The target was the ISSag8 transposase from Bacillota, possibly a single domain of it.

Target sequence: MQGVIAMMSKNNTNGRNQFAMLTIDDLVPQDHLVRKIDAALDFEFIYPIVEATYSDLGRPSIDPVILIKLVFIQYLFGIRSMRQTIKEVDTNVAYRWFLGYSFEEKIPHFSTFGKNYVRRFRETTVFEDILPIF

Starting minibinder sequence: SRAISLLLAEIAMRLERKMGGDPDPTLQVFLEFGRRVVEEGVEFLLEEYRRALAARLEEHRRRQ

This is the structural model for those sequences.
């Protein structure tokens, strides 16, 4: 009788207050898609492309790899807008892991990305030159 | 937005070389998008070449 009762449990939310010492790296499963992509692709190729625009547009205030990874996350995961994508990063440990944001870091406001993004992509042909005739 | 599509296609091409066989359906949808962008770019460039050639031939004919 007692053993049957012990096997039954109800849904509860007691785990919300659990204190644990975990890193962001601990929280992202080893088979998560963001880990596989990070192992397969080095976003360093972006820096030479963006640096070619520095004399015309000045140095951007936000790391261009962060901007590109956000656009990539939006399209890979089918998120409706960049505004929503930035909101999703705030509470998604896998996205923070992929971007390199600690728990304490604030994600830049959408308008800050908009200023950097529109100006960079509209005023340069560098990205259009990275897909030559095949 | 064309610049965004070309950037995403470049990312997709790089990922396909390393992960093209990965069964993840989210990844595979993205890789297909990248392939389509590349295909459209090739067709656009071929059309621009054909248009430029036709204009050059028309100019030559007028000079005779």
């Amino acid at each position: 009788m007692q053993g049957v009762i012990a096997m039954m449990s109800k849904n509860n939310t007691n785990g919300r207050n659990q204190f644990a010492m975990l890193t962001i790296d601990d929280l992202v499963p080893q088979d998560h898609l963001v880990r596989k992509i990070d192992a397969a692709l080095d976003f360093e190729f972006i820096y030479p492309i963006v640096e070619a625009t520095y004399s015309d547009l000045g140095r951007p205030s936000i790391d261009p790899v962060i901007l590109i990874k956000l656009v990539f996350i939006q399209y890979l995961f089918g998120i409706r807008s960049m505004r929503q994508t930035i909101k999703e990063v705030d509470t998604n440990v896998a996205y923070r892991w992929f971007l390199g944001y600690s728990f304490e870091e604030k994600i830049p406001h959408f308008s800050t990305f908009g200023k950097n993004y529109v100006r960079r992509f509209r005023e340069t042909t560098v990205f259009e030159d990275i897909l030559p005739i095949f | 937005s064309r610049a965004i599509s070309l950037l995403l296609a470049e990312i997709a091409m790089r990922l396909e070389r390393k992960m093209g066989g990965d069964p993840d359906p989210t990844l595979q949808v993205f890789l297909e998008f990248g392939r389509r962008v590349v295909e459209e770019g090739v067709e656009f460039l071929l059309e621009e070449y054909r248009r430029a050639l036709a204009a050059r031939l028309e100019e030559h004919r007028r000079r005779q």

All structures and changes in binding were computed, and none was checked by experiment.

## Trial 1

The binder variant with Glu10Ala and Leu15Phe was predicted to bind far less tightly than the starting design, which remained the running best. In the binder's first helix, Glu10 had rested against target Phe45, and Leu15 against Ile37, Leu41 and Phe72. A rigid ring may have crowded that hydrophobic patch, but the variant had no reliable pose to show this.

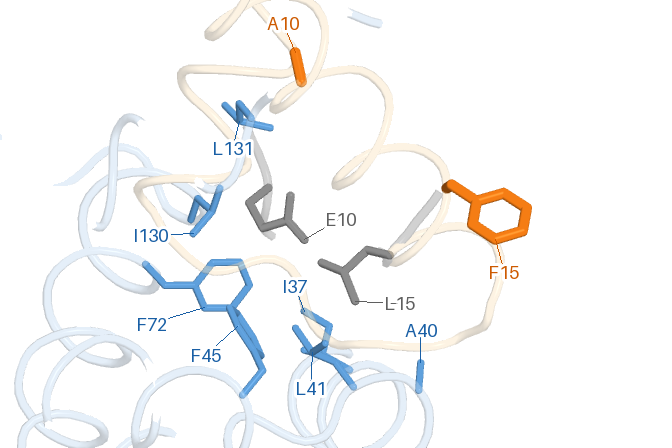
Leu15Phe and Glu10Ala overlaid on the earlier pose near target Ile37, Leu41, Phe45 and Phe72, with old side chains gray, new ones orange and target residues blue. Each close-up shows one of several predicted models, with close polar atoms joined by dashes; the text follows the consensus of the predictions, so the two can differ.

## Trial 2

Leu8Val with Asp24Tyr appeared to impair predicted binding severely. Binder Leu8 had packed against target Val71 and Tyr75, and the loop residue Asp24 against Leu33. Shorter valine, which suits helices less well, may have fallen short of its partners, though the complex was too uncertain to separate the substitutions.

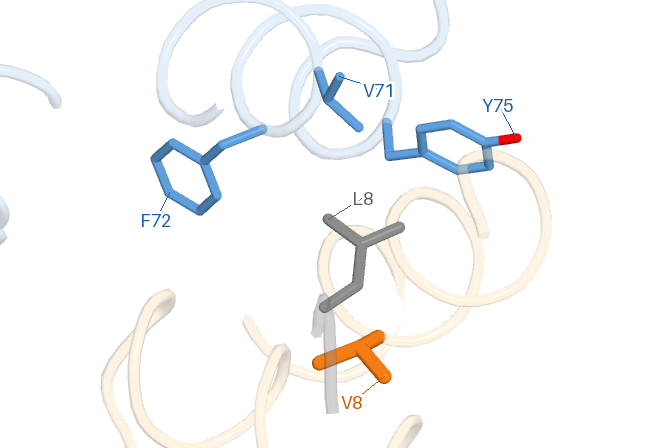
Leu8Val overlaid on the earlier pose beside target Val71, Phe72 and Tyr75.

## Trial 3

Introducing Leu7Asn and Arg14Ser sharply lowered computed affinity, leaving no dependable pose. Binder Leu7 had met target Ile68, while Arg14 lay along Leu41 and Phe45. Small polar side chains probably covered these nonpolar residues poorly.

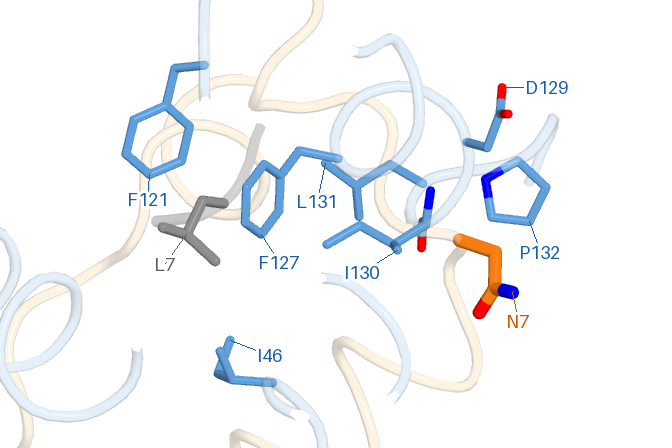
Leu7Asn overlaid on the earlier pose near target Ile46, Phe127 and Ile130.

## Trial 4

With Leu6Ala and Phe33Gln, the binder's affinity was expected to fall steeply. Neither binder residue had touched the target consistently, so lost contacts did not explain the uncertain complex. Replacing Phe33 in the second helix might have disturbed the binder's own fold.

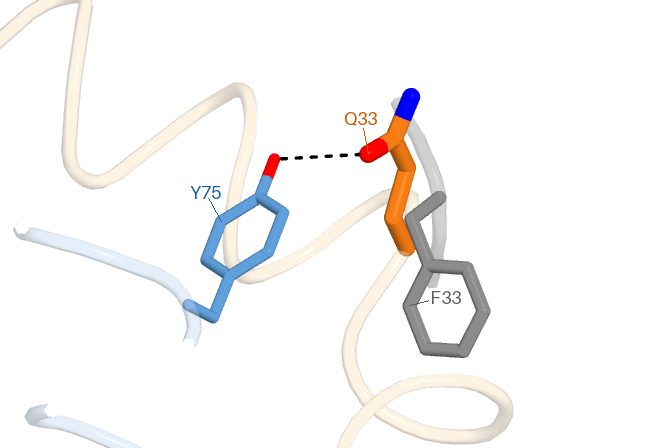
Binder Phe33Gln near target Tyr75.

## Trial 5

The Leu27Lys and Phe30Ile variant was modelled as binding far less tightly than the running best, with no clear placement. In the binder's second helix, Leu27 had only grazed target Leu33 and Leu76, whereas Phe30 packed against Phe72 and Leu76. Losing the ring or adding charge beside this oily surface could have been responsible.

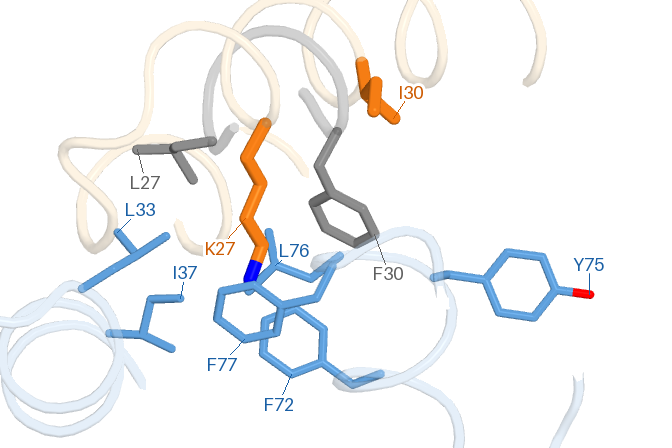
Phe30Ile and Leu27Lys overlaid on the earlier pose near target Leu33, Phe72 and Leu76.

## Trial 6

Leu6Ala with Thr26Ile appeared to weaken predicted binding greatly. Binder Leu6 had no regular partner, but Thr26 had nestled against target Leu33, Leu76 and Phe77. Isoleucine may have been too bulky there, although no trustworthy pose emerged.

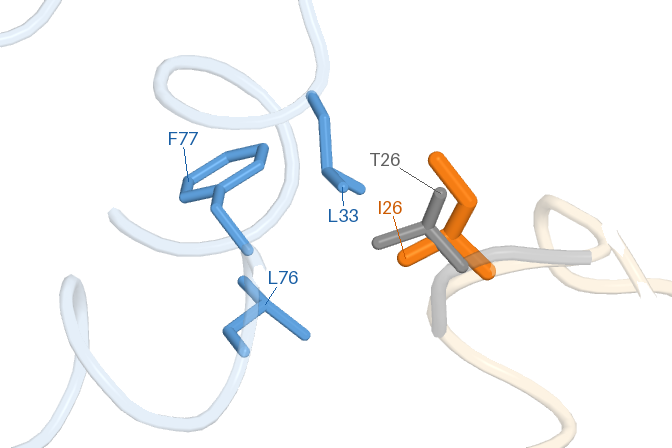
Thr26Ile beside target Leu33, Leu76 and Phe77.

## Trial 7

Introducing Glu10Val and Ala55Glu raised computed affinity, and the variant became the running best. Binder Val10 kept the contact with target Phe45 and added Ile130 and Phe134. The pose shifted, and binder Met13 also reached Phe134. Position 55, in the third helix, stayed off the interface. Exchanging a charge for a nonpolar side chain in this hydrophobic patch was the likelier cause, though it was not tested alone.

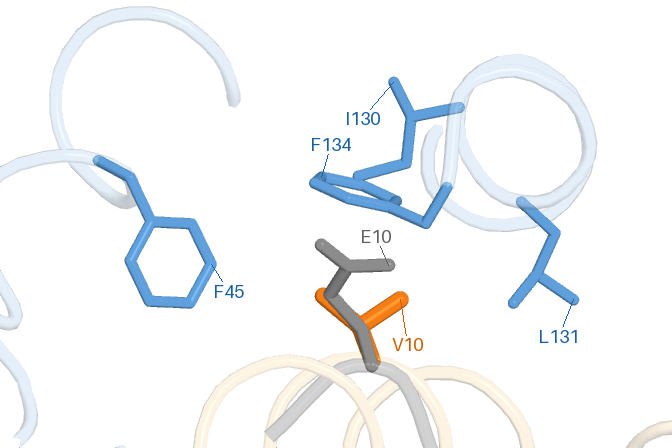
Glu10Val among target Phe45, Ile130, Leu131 and Phe134.

## Trial 8

With Arg14Asn and Asp22Met, affinity was expected to fall, so neither was kept. Binder Asn14 retained target Leu41 but lost Phe45, presumably for lack of reach. In the loop, Met22 still touched target Lys36 but could not form the salt bridge that Asp22 had made. Binder Ile11 gained Leu41, evidently without making up the difference.

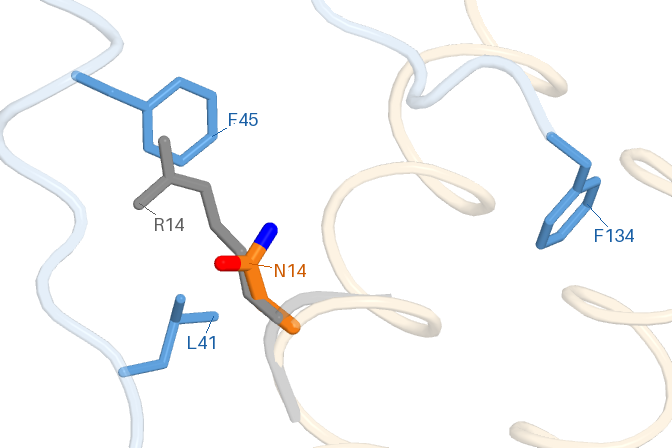
Arg14Asn near target Leu41, Phe45 and Phe134.

## Trial 9

The Ala3Trp and Asp24Tyr variant was predicted to bind far less tightly than the running best and could not be placed reliably. Binder Ala3 had brushed target Phe121, Arg122, Thr124 and Phe127, perhaps leaving too little room for tryptophan. Asp24Tyr, beside target Leu33, was also suspect after trial 2.

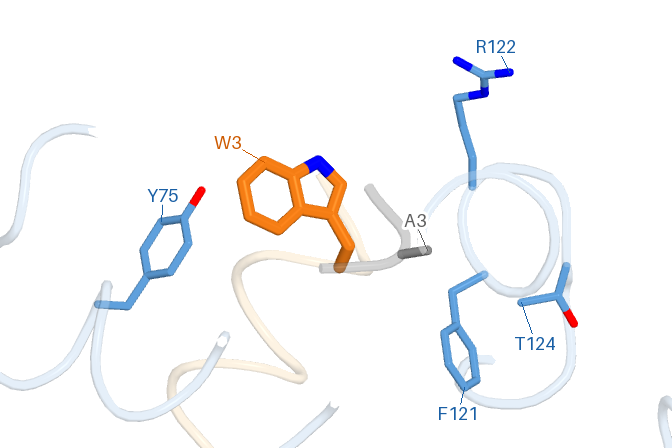
Ala3Trp overlaid on the earlier pose near target Phe121, Arg122 and Thr124.

## Trial 10

Met13Phe with Phe30Tyr appeared to damage predicted binding badly, and the pose became uncertain. Binder Met13 had leaned on target Phe134, and Phe30 on Phe72 and Leu76. Either a stiff ring replacing flexible methionine or a hydroxyl amid nonpolar neighbours might have spoiled the fit.

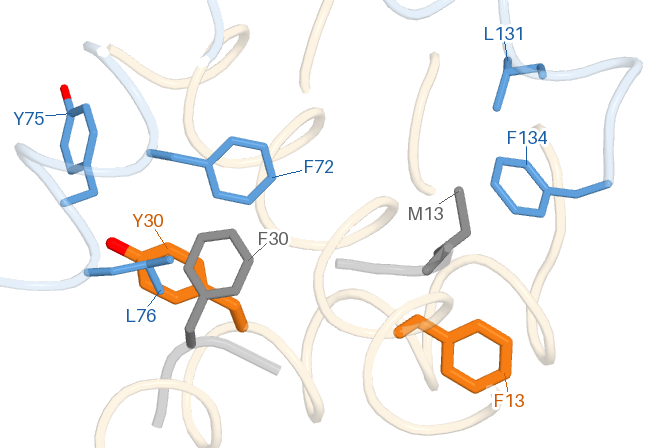
Phe30Tyr and Met13Phe near target Phe72, Leu76 and Phe134.

## Trial 11

Introducing Ile4Tyr and Leu15Gln greatly lowered computed affinity, with no credible pose. Binder Ile4 had packed against target Tyr75 and Tyr117, where a ring may not have fitted. Gln15 would have brought a polar amide to hydrophobic Ile37, Leu41 and Phe72.

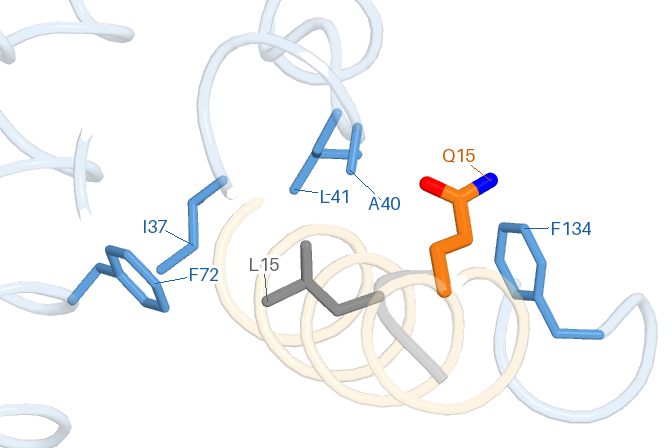
Leu15Gln overlaid on the earlier pose beside target Ile37, Leu41 and Phe72.

## Trial 12

With Arg2Glu and Met19Phe, affinity was expected to drop sharply. Binder Arg2 had formed a salt bridge with target Glu128, whereas Glu2 made no lasting contact, plausibly because like charges repel. Binder Phe19 kept target Lys36 and Ala40 but lost methionine's contact with Ile37. Binder Phe30 gained Tyr75, apparently to little benefit.

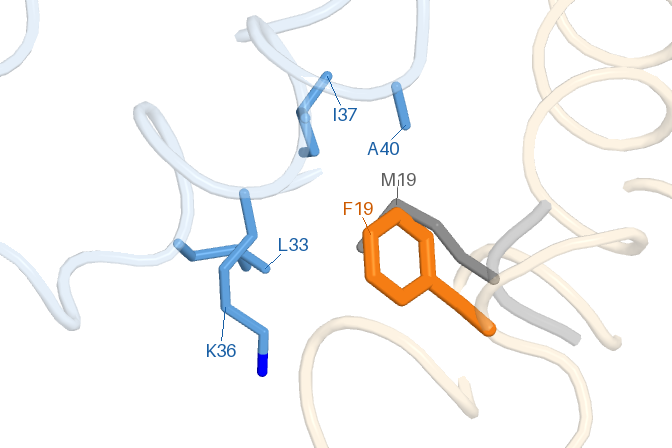
Met19Phe beside target Lys36, Ile37 and Ala40.

## Trial 13

The Ile4Val and Phe30Trp variant was modelled as binding far less tightly than the running best, without a settled pose. Binder position 4 lost bulk beside target Tyr75 and Tyr117, while position 30 gained it beside Phe72 and Leu76. Either site may have needed a close match in size.

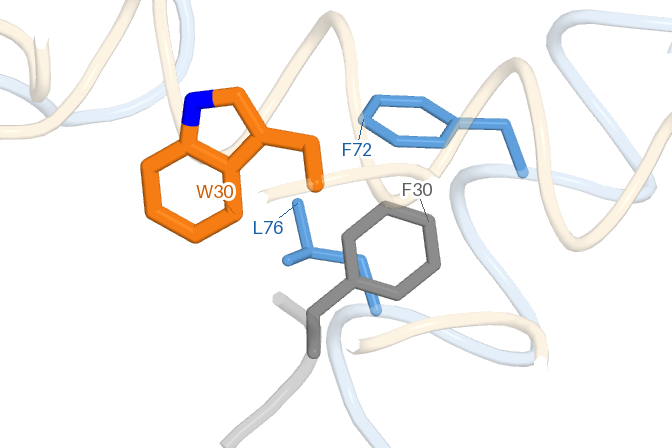
Phe30Trp overlaid on the earlier pose beside target Phe72 and Leu76.

## Trial 14

Leu6Ile with Leu7Met appeared to leave predicted binding about the same and was not carried forward. Since the pose shift, binder Leu6 had touched target Phe127, Glu128 and Leu131, and isoleucine did likewise. Binder Met7 kept Ile68 and Phe127 and added Ile46. Similarly sized hydrophobic side chains seemed to serve equally well.

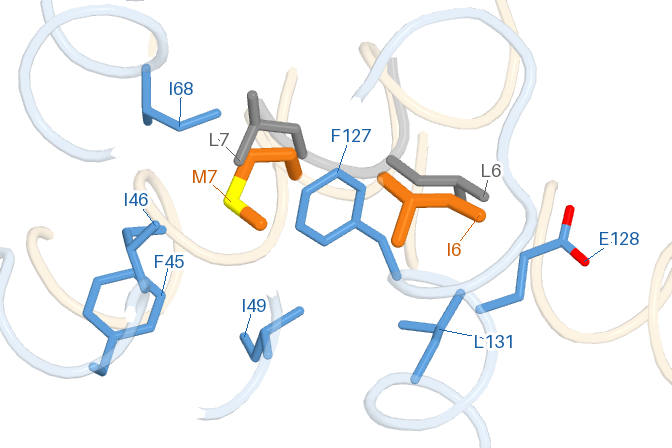
Leu7Met and Leu6Ile near target Ile46, Ile68, Phe127 and Leu131.

## Trial 15

Introducing Leu15Arg and Phe30Tyr lowered computed affinity drastically and left the complex ill defined. Both original binder residues had packed against target Phe72, so adding a charge and a hydroxyl probably made this hydrophobic region costly to bury.

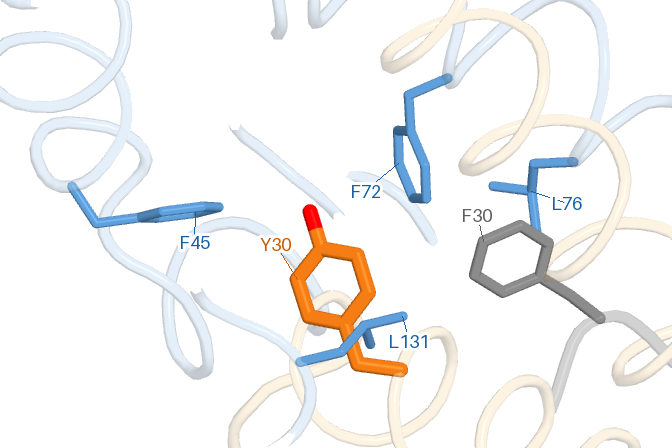
Phe30Tyr overlaid on the earlier pose near target Phe72 and Leu76.

## Trial 16

With Leu6Ala and Leu45Asp, affinity was expected to rise, and this variant became the running best. Binder Ala6 kept target Phe127 and Glu128 but lost Leu131, while loop position 45 stayed off the interface. Elsewhere, binder Phe44 gained target Tyr75, Tyr49 packed against Leu76 and hydrogen-bonded to its backbone, and Thr26 lost Phe77.

Asp45 may have helped position the third helix, but neither substitution was isolated. The result also suggested that Phe33Gln and Thr26Ile drove the losses in trials 4 and 6, although those preceded the pose shift.

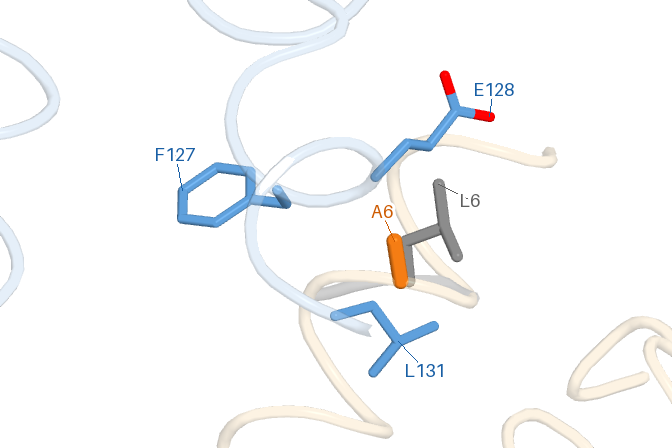
Leu6Ala beside target Phe127, Glu128 and Leu131.

## Trial 17

The Leu15Ala and Asp22Arg variant was predicted to bind about as tightly as the running best, which was retained. Binder Ala15 lost target Ile37 and Phe72 and merely skimmed Leu41, and Arg22 gave up the salt bridge to Lys36. Binder Arg14 lost Leu41, Met19 lost Lys36 and Ile37, and Leu46 gained Arg80. The contacts did not explain why so much loss was tolerated. Position 15 perhaps accepted a gap more readily than bulk or polarity.

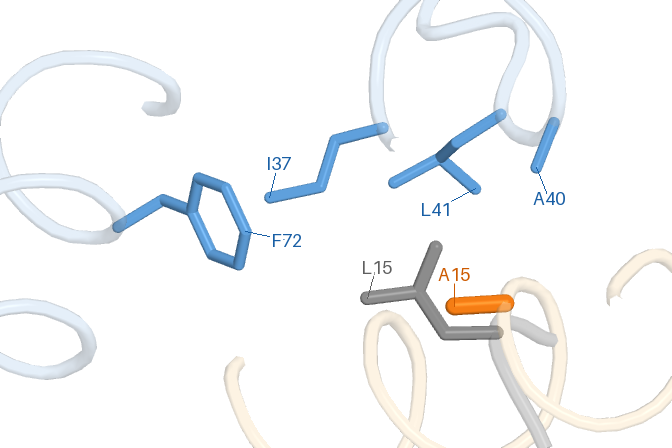
Leu15Ala near target Ile37, Leu41 and Phe72.

## Trial 18

Arg14Gln with Leu27Phe appeared to have little effect on predicted binding and was not adopted. Binder Gln14 kept target Leu41 and Phe134 but lost Phe45. Binder Phe27 packed against target Leu33, which leucine had only brushed, and Ile11 gained Leu41. These gains may have offset the loss.

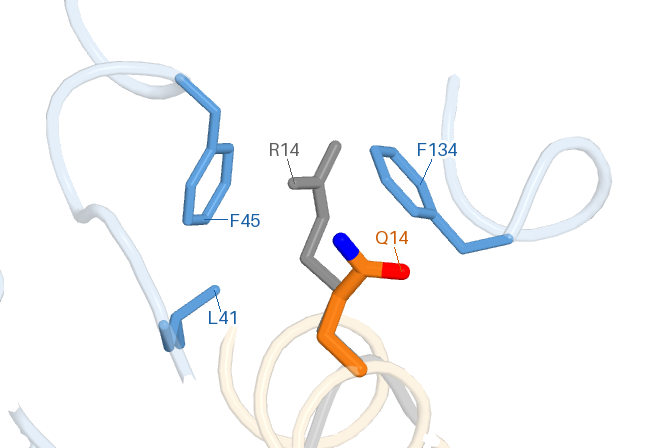
Arg14Gln near target Leu41, Phe45 and Phe134.

## The final design

The best design came from trial 16 and carried Leu6Ala, Glu10Val, Leu45Asp and Ala55Glu. Its interface was modelled with confidence, and it was predicted to bind far better than the start.

Final sequence: SRAISALLAVIAMRLERKMGGDPDPTLQVFLEFGRRVVEEGVEFDLEEYRRALAERLEEHRRRQ

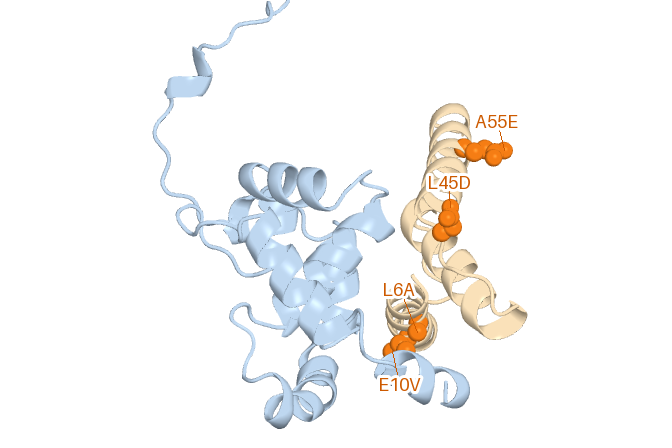
The final complex, with the target pale blue, the binder pale orange and side chains that differ from the start as orange spheres.

## What the target wanted

The predictions favored a closely fitted, mostly hydrophobic face, though paired substitutions left each position's preference an inference. In the binder's first helix, that meant nonpolar Val10 against target Phe45, Ile130, Leu131 and Phe134, leucine or methionine at position 7 against Ile68 and Phe127, and aliphatic Ile4, Leu8, Ile11 and Leu15 along Tyr75, Phe72 and Leu41. Alanine sufficed at position 6, and arginine or glutamine at 14.

Further along the binder, the models favored flexible Met19 against target Ile37, small Thr26 against Leu33 and Leu76, and Phe30 against Phe72 and Leu76. Binder Tyr49 and Arg50 supplied hydrogen bonds to the backbone of target Leu76 and Gly78. A positive charge at binder position 2 suited target Glu128, while the Asp22 salt bridge to target Lys36 seemed dispensable in the final design.

The predictions argued against polar side chains at binder positions 7 and 15, new aromatic rings at 3, 4, 13, 15, 19 and 24, a negative charge at 2, and each replacement tried for Phe30.